# Minibinder mutations against a four-helix bundle protein

The target was a four-helix bundle protein from Ignavibacteria, possibly one domain of a longer chain. Its site lay mainly on two helices, where hydrophobic and aromatic side chains were bordered by charged ones.

Target sequence: MKVFEKQVGYGNPILTKSFEFAVDITKYYLDSVKKDFLLKDLLRQLLRSGTSIGANVSESQEAVSKKDFINKLSIALKEAKETEYWLKILNKTGVVSESDFIKLSDECSQIIRLLISILKKLKESNEL

Starting 75-residue minibinder: MEVELTPEQREEVEEVARLYFRMKVEIYGLDPEELAEEKDSREFRAVIVAAIIRVKPGMSREELKEVYRSVLEER

Predicted complex (target, then binder):
């Protein structure tokens, strides 16, 4: 196990949760575009940002330095925050039902909280 | 006679617009000039059209275009 992974509580469920979220977003996208092609462009934005979270978390596993690791996770956090915005927008426009919004927003919120916690711990370790 | 949004419907659409622009500022750091250009984007149009259909469903394409123009007029 890499040293900086131990310092930030590597083994955190972020890898699993971000992958499962990417799967959930992809399934939601595929089901939704069958129903209304007019909203395809909006749903593609949700798909892009939502799957980019897991992509950046996955890339962080191949980080070559602690700085690179922090950078990849910071990008993942930015993508998760954008996804949170898209879910709110799509819910307010009725594109995403209330039940799907609650489920996906809860998943996204958990990922945001995990990323913030990991990044805070990494920053505190640097100061030592 | 004319197809128009009620004040409540217009406010709902404007809330969506504000949320969209807040995202663009917070995530992408757009400055005022870039935000003004964003109002012409295909992405923004799709968002606003979706918001309009949400508050006033069942319009014809021509009615939707008229309402959309009304929403974009500055008042």
């Amino acid at each position: 196990m890499k040293v900086f992974e131990k310092q930030v509580g590597y083994g955190n469920p972020i890898l699993t949760k971000s992958f499962e979220f990417a799967v959930d977003i992809t399934k939601y996208y595929l089901d939704s575009v069958k129903k209304d092609f007019l909203l395809k462009d909006l749903l593609r934005q949700l798909l892009r940002s939502g799957t980019s979270i897991g992509a950046n978390v996955s890339e962080s596993q191949e980080a070559v330095s602690k700085k690179d690791f922090i950078n990849k996770l910071s990008i993942a956090l930015k993508e998760a925050k954008e996804t949170e915005y898209w879910l709110k927008i799509l819910n307010k426009t009725g594109v995403v039902s209330e039940s799907d919004f609650i489920k996906l927003s809860d998943e996204c919120s958990q990922i945001i909280r995990l990323l913030i916690s990991i990044l805070k711990k990494l920053k505190e370790s640097n100061e030592l | 006679m004319e197809v128009e949004l009620t004040p409540e419907q217009r406010e709902e659409v404007e809330e969506v617009a504000r949320l969209y622009f807040r995202m663009k500022v917070e995530i992408y750091g757009l400055d005022p000039e870039e935000l003004a250009e964003e109002k012409d984007s295909r992405e923004f149009r799709a968002v606003i059209v979706a918001a309009i259909i949400r508050v006033k469903p069942g319009m014809s394409r021509e009615e939707l275009k008229e309402v959309y123009r009304s929403v974009l007029e500055e008042r």

Binder helix 1 ran along the target from K78 to T93, while helix 3 reached target D41, L42 and Q45 as well as W86, I89 and T93. All structures and statements about binding came from computation, not measurement. Each variant was built on and compared with the running best, initially the starting design. Mutations always refer to the binder.

## The helix 1 and helix 3 faces

E26->V with V47->I made predicted binding much weaker. In helix 1, valine could not keep E26's hydrogen bond to target Y85 and only grazed the ring. In helix 3, I47 retained target W86 and I89 but lost L42. Binder M23 also lost target I89, suggesting disturbed packing alongside the missing bond.

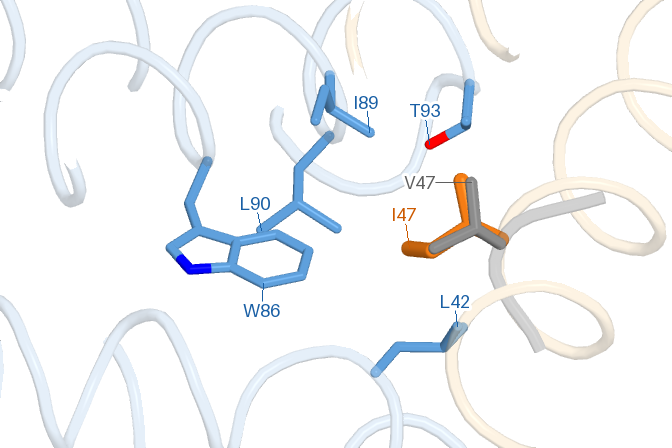
V47->I beside target L42, W86 and I89, with the old side chain in gray, the new one in orange and target residues in blue. Dashes in these pictures mark polar contacts in a single prediction; the text counts only contacts that most of the models share.

With L19->I and A50->V, predicted affinity fell. In helix 1, I19 kept target K92 and traded K88 for Y85 and I89. In helix 3, V50 added target L39 and L42 to T93. Binder M23 again lost I89, so the new contacts may have come at the expense of existing packing.

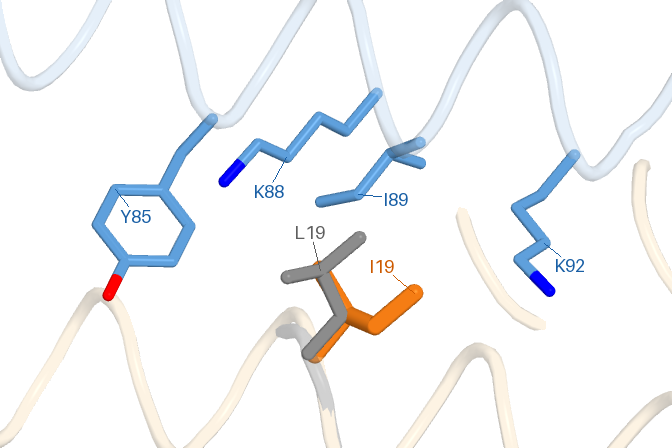
L19->I among target Y85, K88, I89 and K92.

I27->L and I52->R were computed to be strongly unfavorable together. L27, in helix 1, kept the backbone hydrogen bond to target K78 but no longer packed against that residue. Contacts shifted elsewhere, with binder M23 exchanging target I89 for E82. Position 52 had no stable target contact either way, though a charge there might have disturbed the binder's fold.

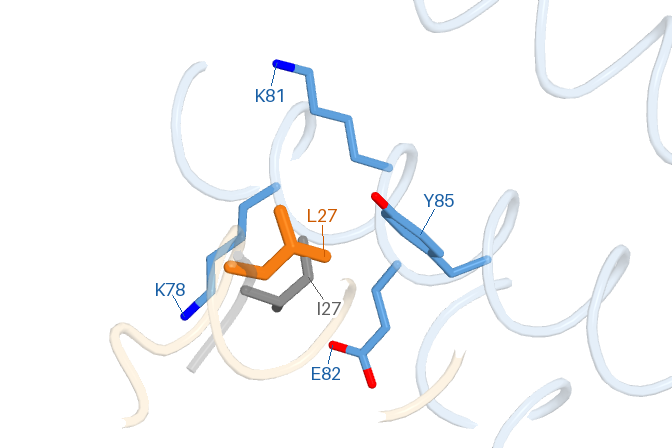
I27->L near target K78, K81, E82 and Y85.

The helix 3 mutations R42->H and A51->L weakened predicted binding. Histidine gave up arginine's salt bridge to target D41. L51 rested against target T93, which alanine had hardly reached, but binder V16 lost T93 and L19 lost K92. The larger residue may have crowded this end of the site.

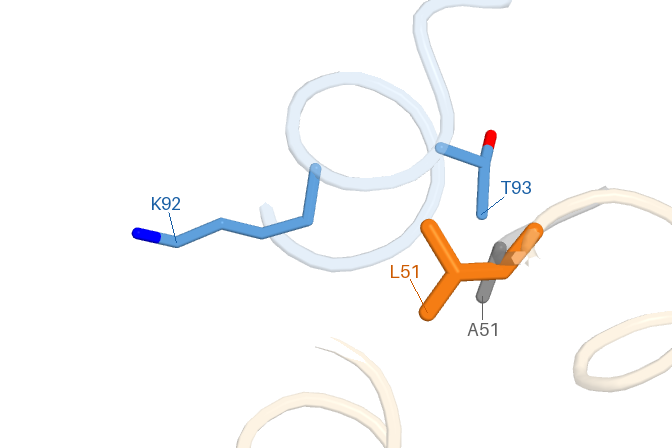
A51->L beside target K92 and T93.

For E43->D, A50->I and A51->N, predicted affinity dropped sharply. Binder E43 had lain against target Q45 and W86, and both alanines near T93. The variant could not be placed reliably on the target, leaving no new contacts to explain the result.

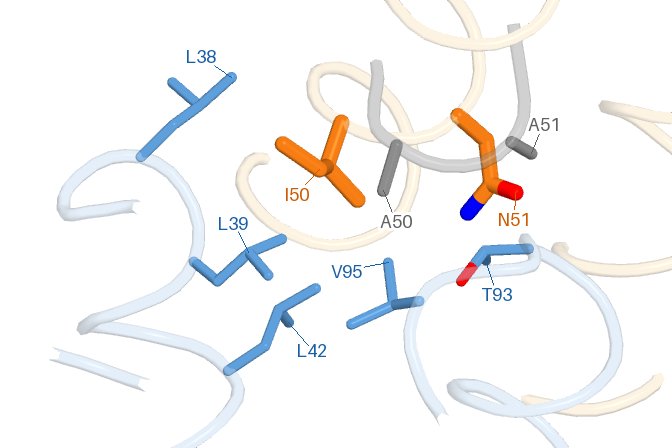
A50->I and A51->N with target L38, L39, L42, T93 and V95.

Combining L19->F with A51->E also left predicted binding far weaker, with no dependable model of the complex. Binder L19 had packed against target K88 and K92. A rigid ring there or a charge near target T93 might have fitted poorly.

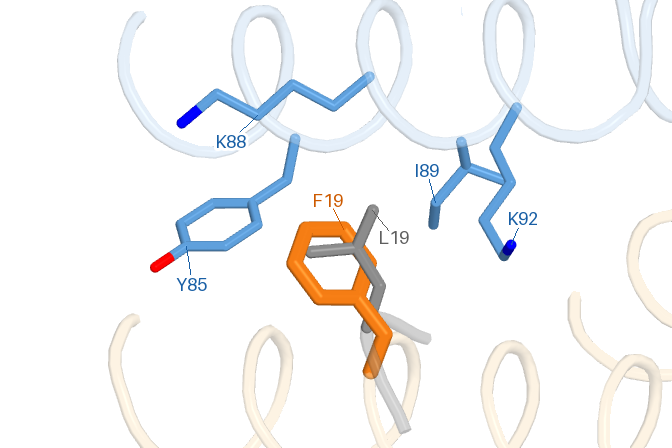
L19->F near target Y85, K88, I89 and K92.

## The edges near target D41 and K92

R42->P with A50->V was computed to be unfavorable. Proline removed the salt bridge to target D41, and V50 left target T93 for L39 and L42. Binder M23 lost target I89, as in the earlier V50 variant, hinting that valine altered how the binder sat.

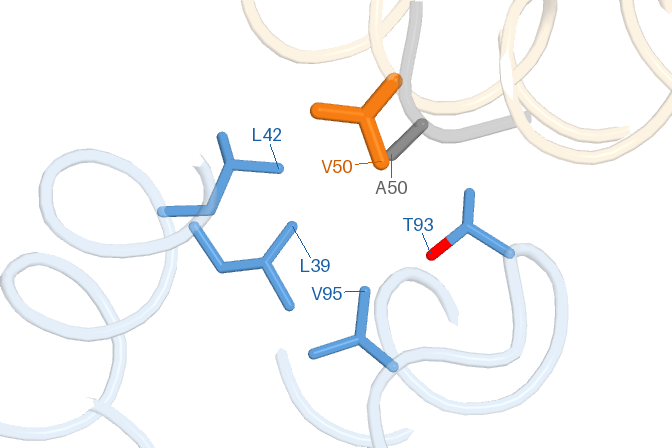
A50->V with target L39, L42, T93 and V95.

When E12->H accompanied R42->P, predicted affinity rose, and this variant became the running best. In helix 1, E12 had made no lasting target contact, whereas H12 packed against target K92 and hydrogen-bonded to its backbone. That new anchor was a plausible source of the gain. P42 made no stable contact, so the R42 salt bridge appeared dispensable here.

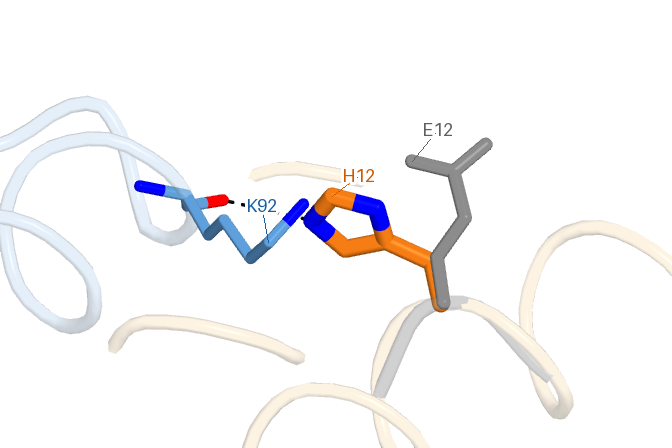
E12->H beside target K92.

## The aromatic center and its flanks

Y28->A, A46->L and R54->E greatly weakened predicted binding, and no reliable bound arrangement emerged. Alanine could not supply Y28's hydrogen bond to target E82. In helix 3, A46 had only brushed target L42, and R54, whose charge was now reversed, had packed against T93. Their separate effects were unresolved.

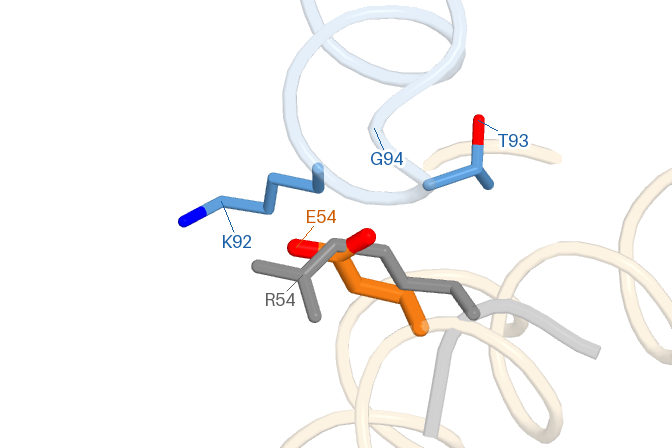
R54->E near target K92, T93 and G94.

M23->Y paired with A50->I was computed to be highly unfavorable, and the binder's placement was uncertain. Flexible M23 had fitted against target Y85, W86 and I89, where a stiff tyrosine may have lacked room. However, isoleucine at position 50, by target T93, had also appeared in an earlier variant that could not be placed.

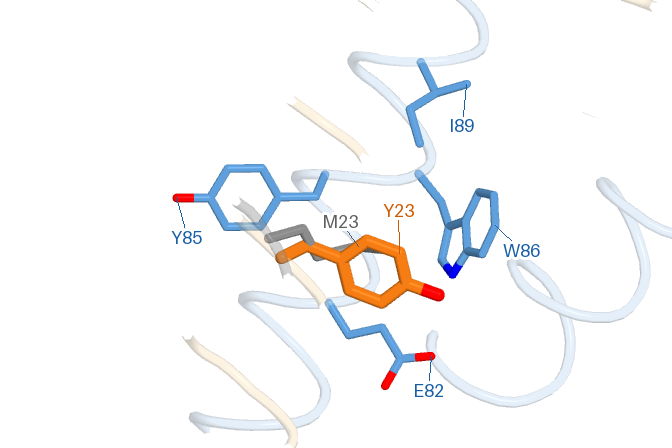
M23->Y among target E82, Y85, W86 and I89.

After I27->R and E43->Q, predicted affinity fell steeply. R27 formed salt bridges with target E79 and E82 but gave up isoleucine's packing on K81 and Y85. Q43 kept target Q45 and W86 and added a hydrogen bond to Q45. Binder M23 lost I89, and Y28 its packing on E82. The polar gains apparently did not repay the lost packing.

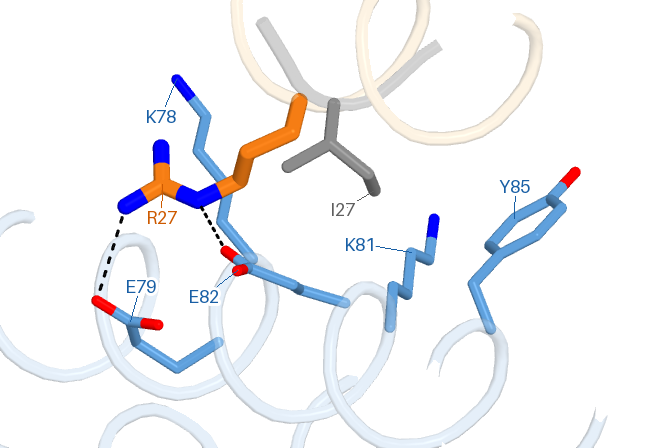
I27->R with target K78, E79, K81, E82 and Y85.

Introducing L19->E and P57->G produced much weaker predicted binding and no trustworthy complex. In the running best, L19 covered target Y85, K88, I89 and K92, so glutamate may have placed a charge on a largely nonpolar patch despite the nearby lysines. P57 lay in a loop without stable target contact, where glycine could have added flexibility.

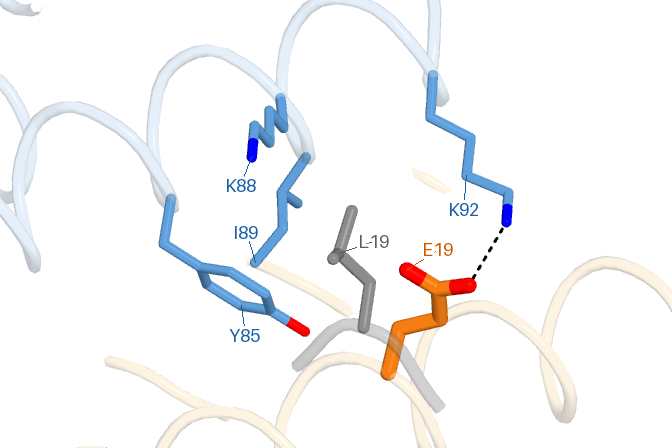
L19->E near target Y85, K88, I89 and K92.

The helix 1 pair V16->I and Y20->F lowered predicted affinity. I16 added target K92 to T93, but binder H12 stopped packing on K92. F20, lacking tyrosine's hydroxyl, kept target W86 and lost I89, as did binder M23. These conservative changes seemed to loosen neighboring contacts.

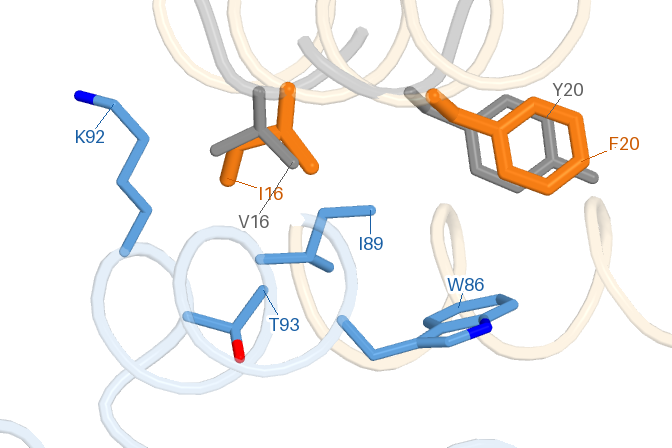
V16->I and Y20->F with target W86, I89, K92 and T93.

## Around target L42 and E82

With E43->I and A50->L, predicted binding was stronger, and both mutations entered the running best. I43 kept target Q45 and W86 and added L42, plausibly because a nonpolar side chain suited this patch better than a carboxylate. L50 stayed on target T93, while binder V47 lost W86. Leucine, which branches farther from the backbone, may have suited this helical position better than valine or isoleucine.

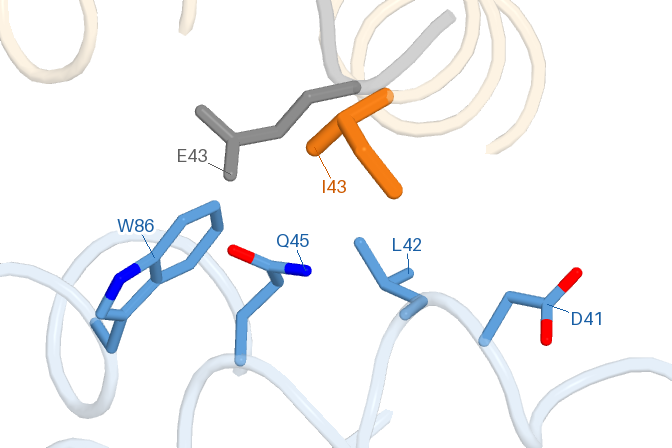
E43->I among target D41, L42, Q45 and W86.

Y28->H, P32->E and A46->K were computed to be favorable and were carried forward together. H28 preserved the hydrogen bond to target E82 without tyrosine's packing, and position 32, in helix 2, remained without stable target contact. Unlike A46 in the running best, K46 engaged the target, packing on D41 and L42, forming a salt bridge to D41 and hydrogen-bonding to the L38 backbone. Its long chain and charged tip probably suited this mixed surface, although the mutations were not separated.

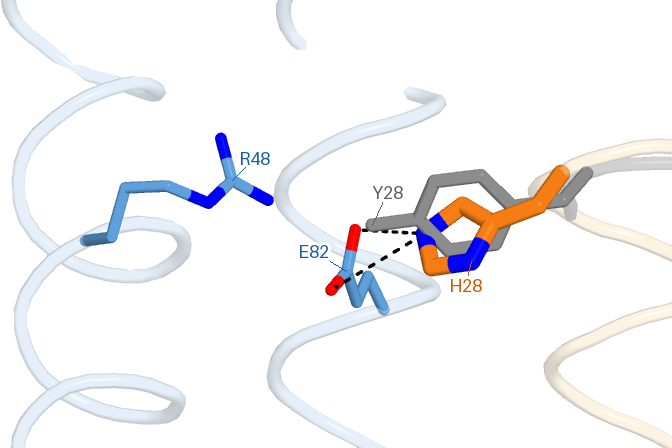
Y28->H with target R48 and E82.

E2->S with I27->V left predicted affinity essentially unchanged, and the running best was retained. Loop position 2 had no steady contact before or after. V27 kept isoleucine's contacts with target K78, K81, E82 and Y85, suggesting that the smaller side chain sufficed.

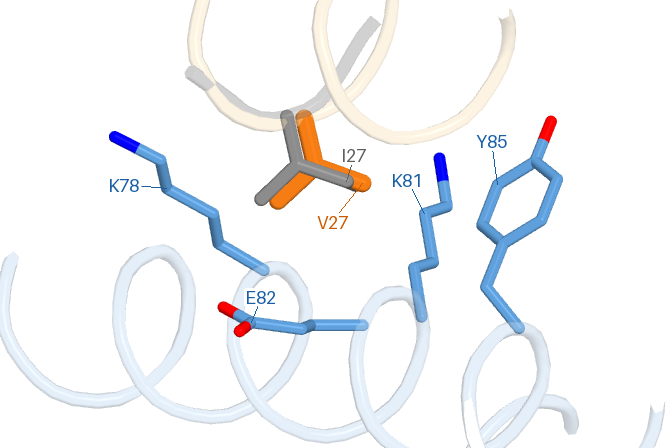
I27->V beside target K78, K81, E82 and Y85.

R22->D with I27->V was computed to be about neutral and was not adopted. V27 again preserved its contacts. In helix 1, D22 packed against target Y85 as arginine had, and binder E26 gained packing on that ring. Positive charge at position 22 therefore seemed unnecessary.

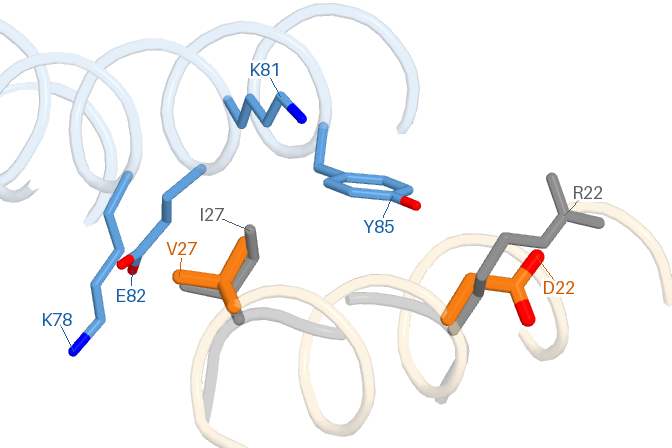
I27->V and R22->D with target K78, K81, E82 and Y85.

## What the predictions favored

The best design overall carried E12->H, Y28->H, P32->E, R42->P, E43->I, A46->K and A50->L. Its predicted binding was far stronger than that of the starting design, and its interface was modelled with confidence.

Final sequence: MEVELTPEQREHVEEVARLYFRMKVEIHGLDEEELAEEKDSPIFRKVIVLAIIRVKPGMSREELKEVYRSVLEER

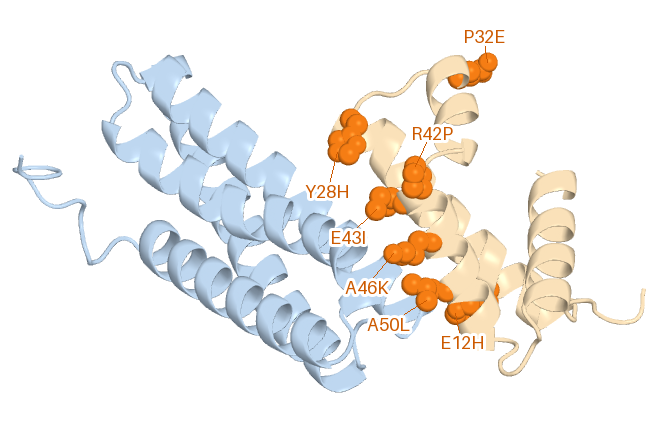
The whole final complex, with the target in pale blue, the binder in pale orange and side chains that differ from the start as orange spheres.

The predictions favored a largely hydrophobic center, with binder L19, Y20, M23 and V47 covering target Y85, W86 and I89. Every variant that lost the contact between M23 and I89 had weaker predicted binding. Isoleucine or valine suited binder position 27, while I43 by target L42 and L50 on T93 extended the nonpolar face.

At the rim, the predictions favored polar side chains that reached specific partners: binder H12 for the target K92 backbone, E15 for the K92 charge, E26 for Y85, histidine or tyrosine at 28 for E82, and K46 for D41 and the L38 backbone.

Because mutations came in groups, the cautions remained inferences. The predictions argued against charges at binder positions 19 and 27, aromatic rings at 19 and 23, valine or isoleucine at 50, larger residues at 51, and new contacts that displaced the central packing.